Designing a minibinder for a DUF3253 protein

The target is a DUF3253 domain-containing protein from leotiomyceta, or possibly one domain of it.

Target sequence: MEEPRDILYSHLSNLLNTREYPKTICPSEVARALSRSDLDLLHAESWRDTMPSIRELVWAMRDAGEVEILQKGEVLENDVGLEQIKGPIRARKTQP

Starting binder: SDKEKKIRRLIKKIIQALEVLIRVIRAMRRNGGGGDDDPEQKIKRIIRRIIRLLRKIRRIMKQ

Structure prediction before any mutation:
Amino acid sequence: MEEPRDILYSHLSNLLNTREYPKTICPSEVARALSRSDLDLLHAESWRDTMPSIRELVWAMRDAGEVEILQKGEVLENDVGLEQIKGPIRARKTQP
Amino acid sequence: SDKEKKIRRLIKKIIQALEVLIRVIRAMRRNGGGGDDDPEQKIKRIIRRIIRLLRKIRRIMKQ
Repeated sequence: MEEPRDILYSHLSNLLNTREYPKTICPSEVARALSRSDLDLLHAESWRDTMPSIRELVWAMRDAGEVEILQKGEVLENDVGLEQIKGPIRARKTQP
Repeated sequence: SDKEKKIRRLIKKIIQALEVLIRVIRAMRRNGGGGDDDPEQKIKRIIRRIIRLLRKIRRIMKQ
């Protein structure tokens, strides 16, 4: 049985895997890819309602070493938390 | 203390990495291990990162 957070992880992971390095994604691309059925399982009225959960997942993936987060074209330092950020961010897979 | 704050940040990172690891394992079970990204390799990378974070905590505790 698929957990709601696993739905977000699947969409995020797929987008990250298909975006060619060094190109980036933004969290809203994940949110807008969710189907009506996905949104219903997530108890979301619109894709915008999922944005906080997607951002939390992006930060978790950074902490796992799988993603780097960028703002204004520069990679954020690893000690910058989600609560410290203002404005749009982008993400991409780290290179091994 | 600065030492304690550093350890708390590292523990938070480890917890987050473990939550991602659980999702990778769940995704592998759903896809039978045949997804576009190699889940076994991803699992190994995440485990190695968690070990590195734990070693960092140990170093700080020795100071």

All structures and binding effects described here are computed, and none is measured.

1. What happens if the binder changes valine 20 to aspartate and arginine 30 to histidine in helix 1, and arginine 45 to methionine and isoleucine 46 to leucine in helix 2? Prediction: binding is far weaker than for the starting design. Originally, binder Val20 rests on target Ala60, Met61 and Ala64, with binder Ile46 also against Ala64, while the arginines pair with target Glu2 and Glu66. The variant has no reliable bound position. Charge on a nonpolar patch is a plausible cause, though the swaps cannot be separated here.

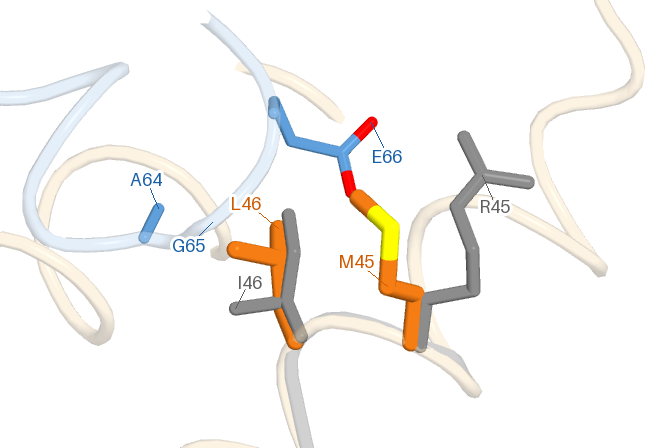
Arginine 45 to methionine and isoleucine 46 to leucine are overlaid on the earlier pose, with old side chains gray, new ones orange, and target Ala64, Gly65 and Glu66 blue. Dashes in these pictures mark polar contacts in a single prediction; the description keeps to bonds found in a majority of the models.

2. How does the binder fare with valine 24 to histidine, alanine 27 to isoleucine, arginine 30 to glutamate and arginine 45 to glutamate? Prediction: the set is expected to reduce affinity sharply. No convincing complex emerges. Both arginines form salt bridges with target glutamates, so reversing their charge may turn attraction into repulsion. The larger side chains near target Tyr9 could also contribute.

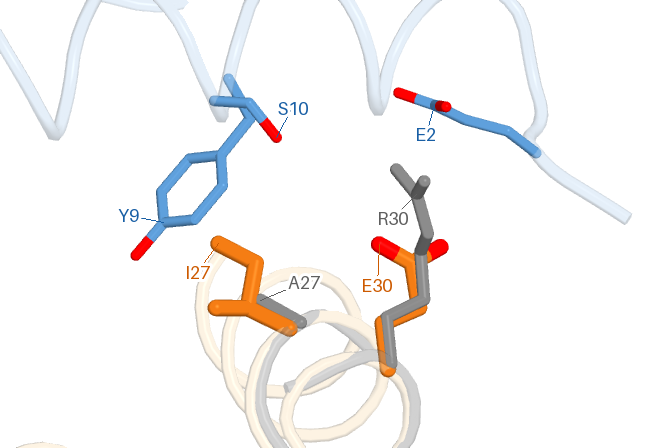
Arginine 30 to glutamate and alanine 27 to isoleucine are overlaid on the earlier pose beside target Glu2, Tyr9 and Ser10.

3. What does alanine 17 to phenylalanine do in helix 1? Prediction: it is expected to hurt badly. The binder's alanine sets its methyl group against target Ala64, and with phenylalanine the binder cannot be placed confidently. The helices probably approach too closely to admit a ring.

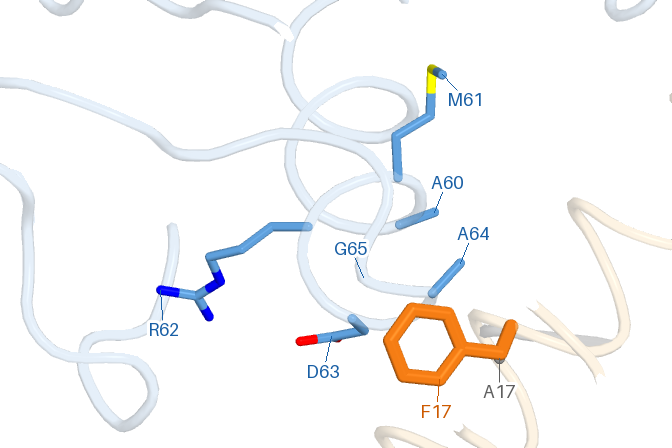
Alanine 17 to phenylalanine is overlaid on the earlier pose, facing target Ala60 through Gly65.

4. And next door, glutamine 16 to leucine? Prediction: binding is weaker. Either side chain lies against target Ala60 and Asp63, and binder Asp37 even gains a salt bridge to target Lys93, so the contacts do not explain the decline. Perhaps a polar amide suits the aspartate's surroundings better.

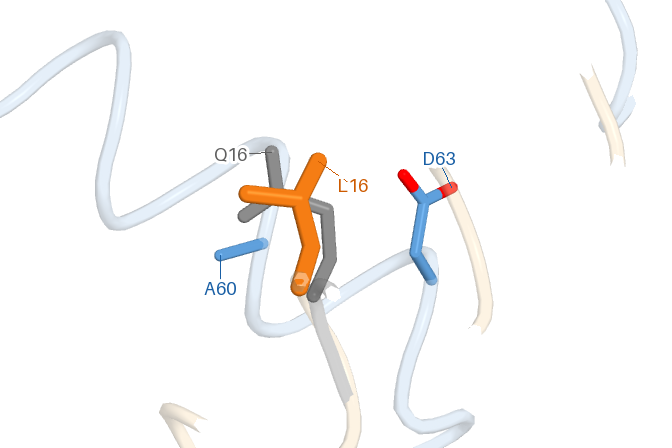
Glutamine 16 to leucine appears with target Ala60 and Asp63.

5. What follows from combining glutamine 16 to tryptophan, aspartate 37 to serine in the loop, arginine 45 to lysine and isoleucine 46 to valine? Prediction: a large loss of affinity is expected. The binder's placement becomes uncertain. Tryptophan may crowd target Ala60 and Asp63, while the shorter helix 2 side chains may reach target Ala64 and Glu66 less well, but no swap can be singled out.

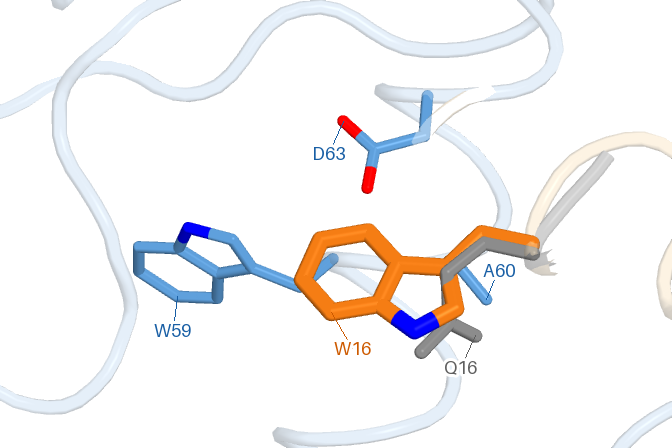
Glutamine 16 to tryptophan is overlaid on the earlier pose near target Trp59, Ala60 and Asp63.

6. How does helix 2 respond to arginine 49 to tryptophan? Prediction: binding is much weaker. Binder Arg49 lies along target Ala64 and Gly65 and hydrogen-bonds to the backbone of target Asp63. The variant yields no dependable complex, suggesting that a broad, rigid ring fits poorly where the flexible chain runs.

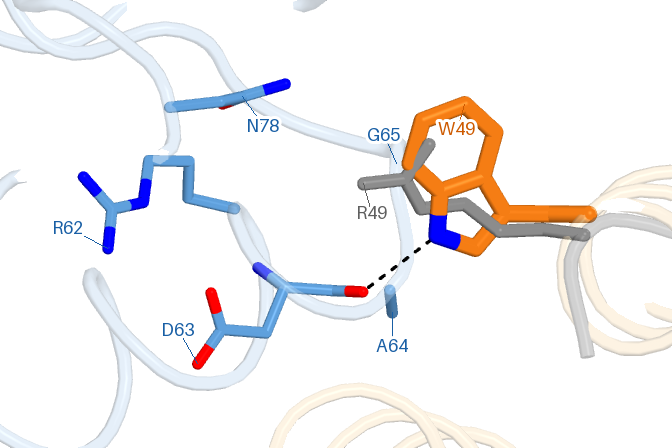
Arginine 49 to tryptophan is shown with target Arg62 through Gly65 and Asn78.

7. What about lysine 13 to phenylalanine, in helix 1? Prediction: this swap is expected to reduce affinity greatly. The ring still touches target Asp63, but loses lysine's salt bridge to it and the hydrogen bond to the backbone of target Asn78. Those polar links appear to outweigh new contacts from binder Arg9 and Asp37. Binder Ile46 also slips off target Ala64.

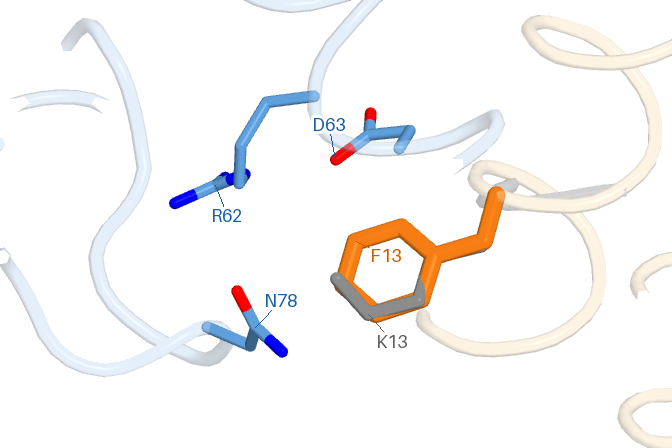
Lysine 13 to phenylalanine is shown beside target Arg62, Asp63 and Asn78.

8. What if the swap is lysine 13 to arginine, keeping the charge? Prediction: binding is again far weaker. The salt bridge to target Asp63 survives, but the bond to target Asn78 does not, and binder Arg30 stops packing against target Glu2. Positive charge alone seems insufficient, and the geometry needed to reach that backbone may matter more.

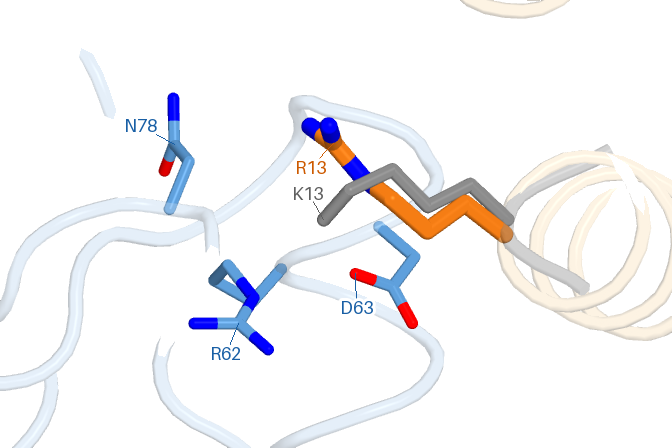
Lysine 13 to arginine is drawn with target Arg62, Asp63 and Asn78.

9. What comes of aspartate 37 to tyrosine in the loop? Prediction: it is expected to hurt. Binder Asp37 only grazes target Asn17 and Lys93, and tyrosine finds no lasting partner. Meanwhile, binder Arg30 shifts its salt bridge from target Glu2 to Asp6. These small changes offer no clear explanation.

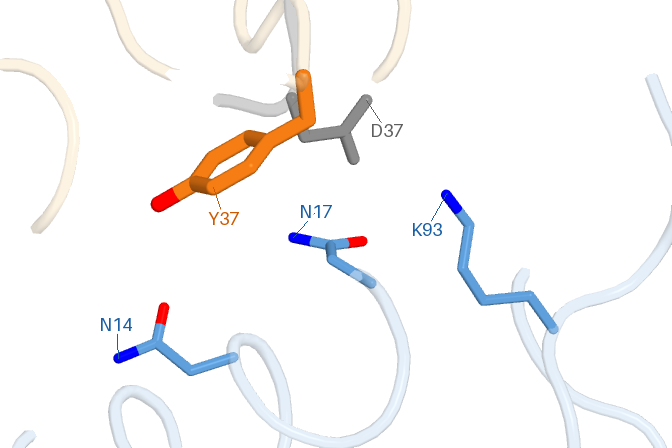
Aspartate 37 to tyrosine appears with target Asn14, Asn17 and Lys93.

10. How does arginine 26 to threonine, in helix 1, compare? Prediction: binding is essentially unchanged. A salt bridge to target Asp6 gives way to simple packing, and binder Ala27 settles against target Tyr9. The bridge seems dispensable, or the packing offsets its loss. The starting binder remains the best design so far.

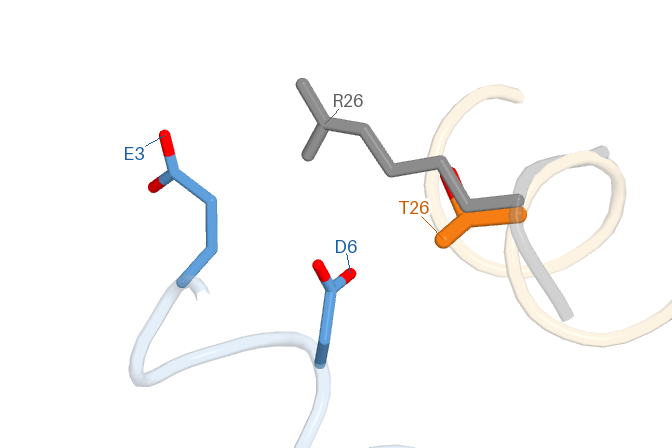
Arginine 26 to threonine is shown near target Glu3 and Asp6.

11. One helical turn earlier, what does arginine 23 to leucine do? Prediction: it is expected to enhance affinity greatly. Binder Arg23 pairs with target Asp6, but also sits near the positive target Arg5. Leucine fits against target Arg5, Asp6 and Tyr9 without any charge. Binder Glu19 now forms a salt bridge with that arginine, and binder Val24 and Ala27 close onto the tyrosine. Less repulsion and snugger packing probably explain the gain. This becomes the best design so far, and Leu23 carries forward.

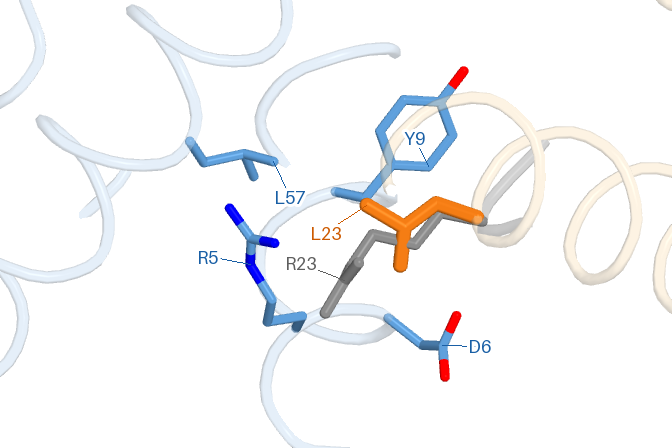
Arginine 23 to leucine is drawn among target Arg5, Asp6, Tyr9 and Leu57.

12. What happens on adding alanine 27 to leucine in the same helix? Prediction: binding is weaker than for the best design so far. Both side chains touch target Tyr9, and binder Asp37 is no longer near the like charge of target Glu66. Neither fact accounts for the loss.

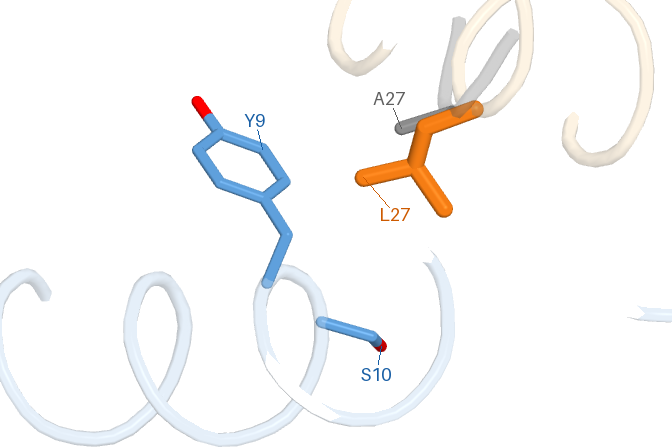
Alanine 27 to leucine appears beside target Tyr9 and Ser10.

13. What does valine 20 to aspartate do as the only new swap? Prediction: affinity is expected to fall steeply. No trustworthy bound arrangement remains. Valine covers target Ala60, Met61 and Ala64, where a carboxylate would likely shed water without finding a compensating partner. This swap could therefore have been enough to undermine the first variant.

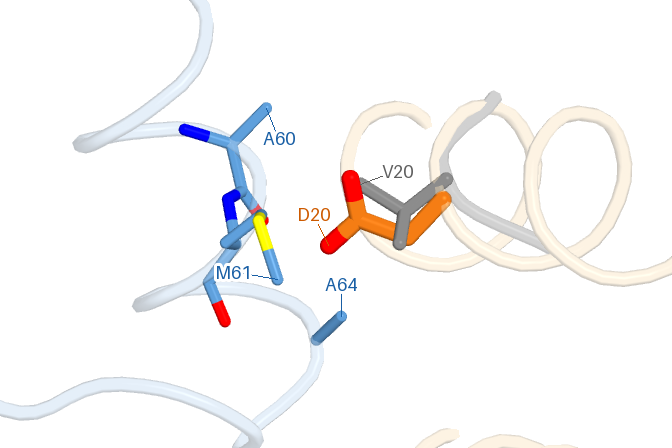
Valine 20 to aspartate is overlaid on the earlier pose against target Ala60, Met61 and Ala64.

14. How about isoleucine 46 to tyrosine, in helix 2? Prediction: binding is far weaker. Tyrosine keeps the packing against target Ala64 and Glu66 and hydrogen-bonds to the latter, while binder Arg45 and Arg49 gain polar contacts too. However, binder Lys13 loses its packing and salt bridge with target Asp63. The larger ring may shift the binder, buying local contacts at a greater cost elsewhere.

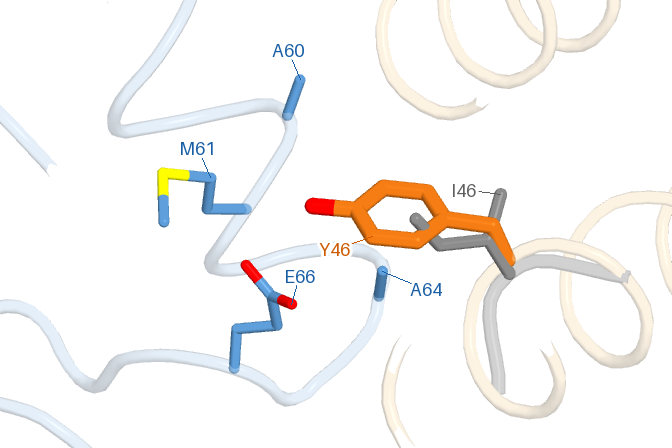
Isoleucine 46 to tyrosine is shown with target Ala60, Met61, Ala64 and Glu66, the old binder overlaid on the new pose.

15. What is the joint effect of valine 24 to alanine, arginine 30 to glutamine, aspartate 37 to glutamine and, in helix 2, lysine 42 to methionine? Prediction: affinity stays about the same. Binder Ala24 only brushes target Tyr9, binder Gln30 lets go of target Glu2 and Asp6, and binder Met42 stays against target Glu66 without lysine's hydrogen bond to the tyrosine. These contacts may matter little, or removing the loop's negative charge near that glutamate may compensate. The swaps are not kept.

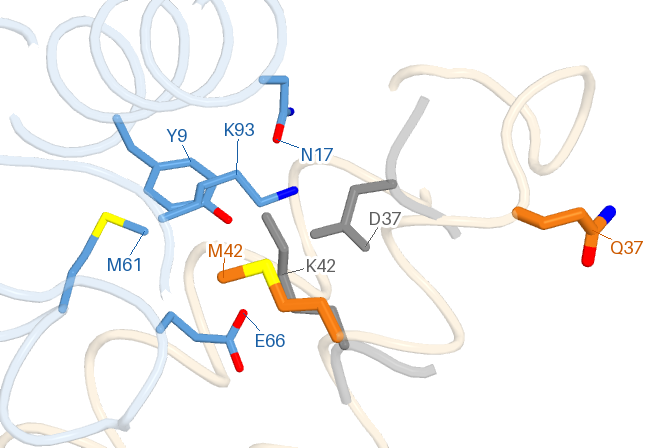
Lysine 42 to methionine and aspartate 37 to glutamine appear with target Tyr9, Asn17, Met61, Glu66 and Lys93.

16. What does arginine 49 to valine do? Prediction: little change in binding is expected. Valine still touches target Ala64, though it loses target Gly65 and the backbone bond to Asp63, and binder Val24 loosens from target Tyr9. The trouble with tryptophan here is thus more likely bulk than a missing hydrogen bond. The best design so far stands.

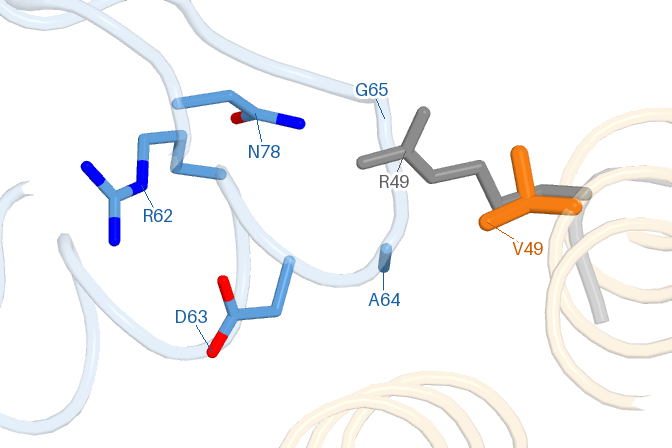
Arginine 49 to valine is drawn beside target Arg62 through Gly65 and Asn78.

17. Where do lysine 13 to tyrosine, valine 24 to glycine, lysine 42 to leucine and, further along helix 2, leucine 53 to methionine lead? Prediction: together they are expected to hurt severely. The variant has no well-defined position on the target. Tyrosine may break the links to target Asp63 and Asn78, as phenylalanine does, and glycine may destabilize helix 1, but their shares are unknown.

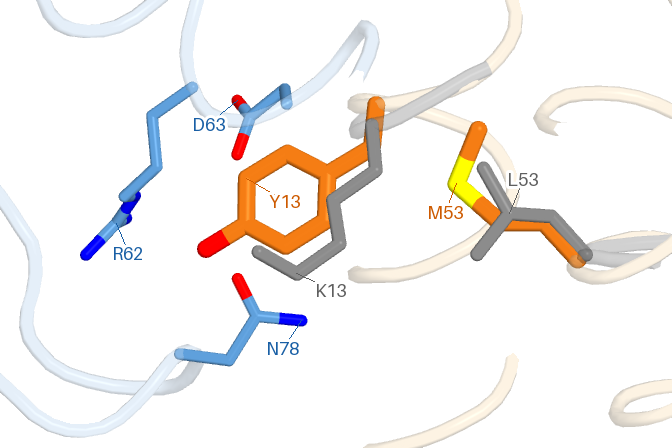
Lysine 13 to tyrosine and leucine 53 to methionine are overlaid on the earlier pose near target Arg62, Asp63 and Asn78.

18. What results from lysine 13 to glutamine, valine 24 to arginine, alanine 27 to leucine and arginine 49 to glutamine? Prediction: binding is stronger, and all four swaps are kept. Binder Gln13 hydrogen-bonds to target Asp63 and the Asn78 backbone without placing positive charge beside target Arg62. Binder Arg24 packs against and hydrogen-bonds to target Tyr9 and forms a salt bridge with target Glu66, partners that binder Lys42 gives up. Binder Leu27 spans target Tyr9 and Ser10, while binder Gln49 preserves the old arginine's contacts. Binder Arg9, Val20 and Arg45 also gain packing against target Asp79, Tyr9 and Pro96, respectively. No single swap can take the credit, and since Leu27 alone is predicted to hurt, its effect may depend on its neighbors.

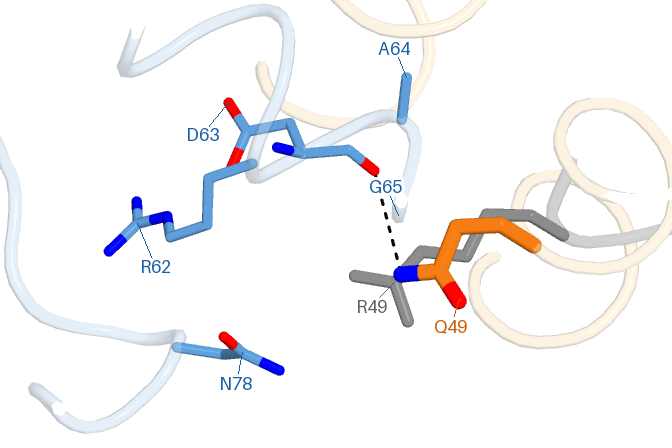
Arginine 49 to glutamine is shown with target Arg62 through Gly65 and Asn78.

This last variant is the best overall, with predicted binding far stronger than at the start. It carries Gln13, Leu23, Arg24, Leu27 and Gln49.

Final binder: SDKEKKIRRLIKQIIQALEVLILRIRLMRRNGGGGDDDPEQKIKRIIRQIIRLLRKIRRIMKQ

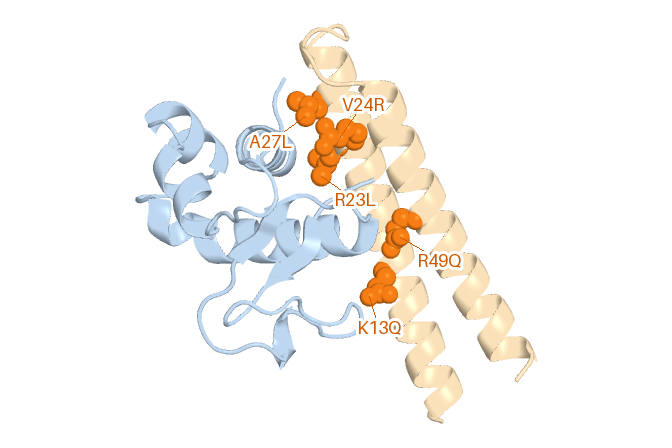
The whole final complex shows the target in pale blue and the binder in pale orange, with side chains that differ from the start as orange spheres.

What, then, does this target want from a binder? The predictions favor compact nonpolar side chains around target Ala60, Met61 and Ala64, supplied by binder Ala17, Val20 and Ile46, with polar Gln16 alongside. At binder position 23 they favor an uncharged, hydrophobic residue against target Arg5 and Tyr9, with binder Glu19 pairing with that arginine. Position 13 appears to need a hydrogen-bond donor that reaches both target Asp63 and the Asn78 backbone, as lysine and glutamine do. Binder Arg24 and Leu27 around target Tyr9 are supported only as part of the final combination.

The predictions disfavor aspartate at binder position 20, arginine at 13 or 23, leucine at 16, and the aromatic rings tried at 13, 17, 37, 46 and 49. They are more forgiving of smaller side chains at 26 and 49, where a salt bridge or hydrogen bond can go with little expected change in affinity.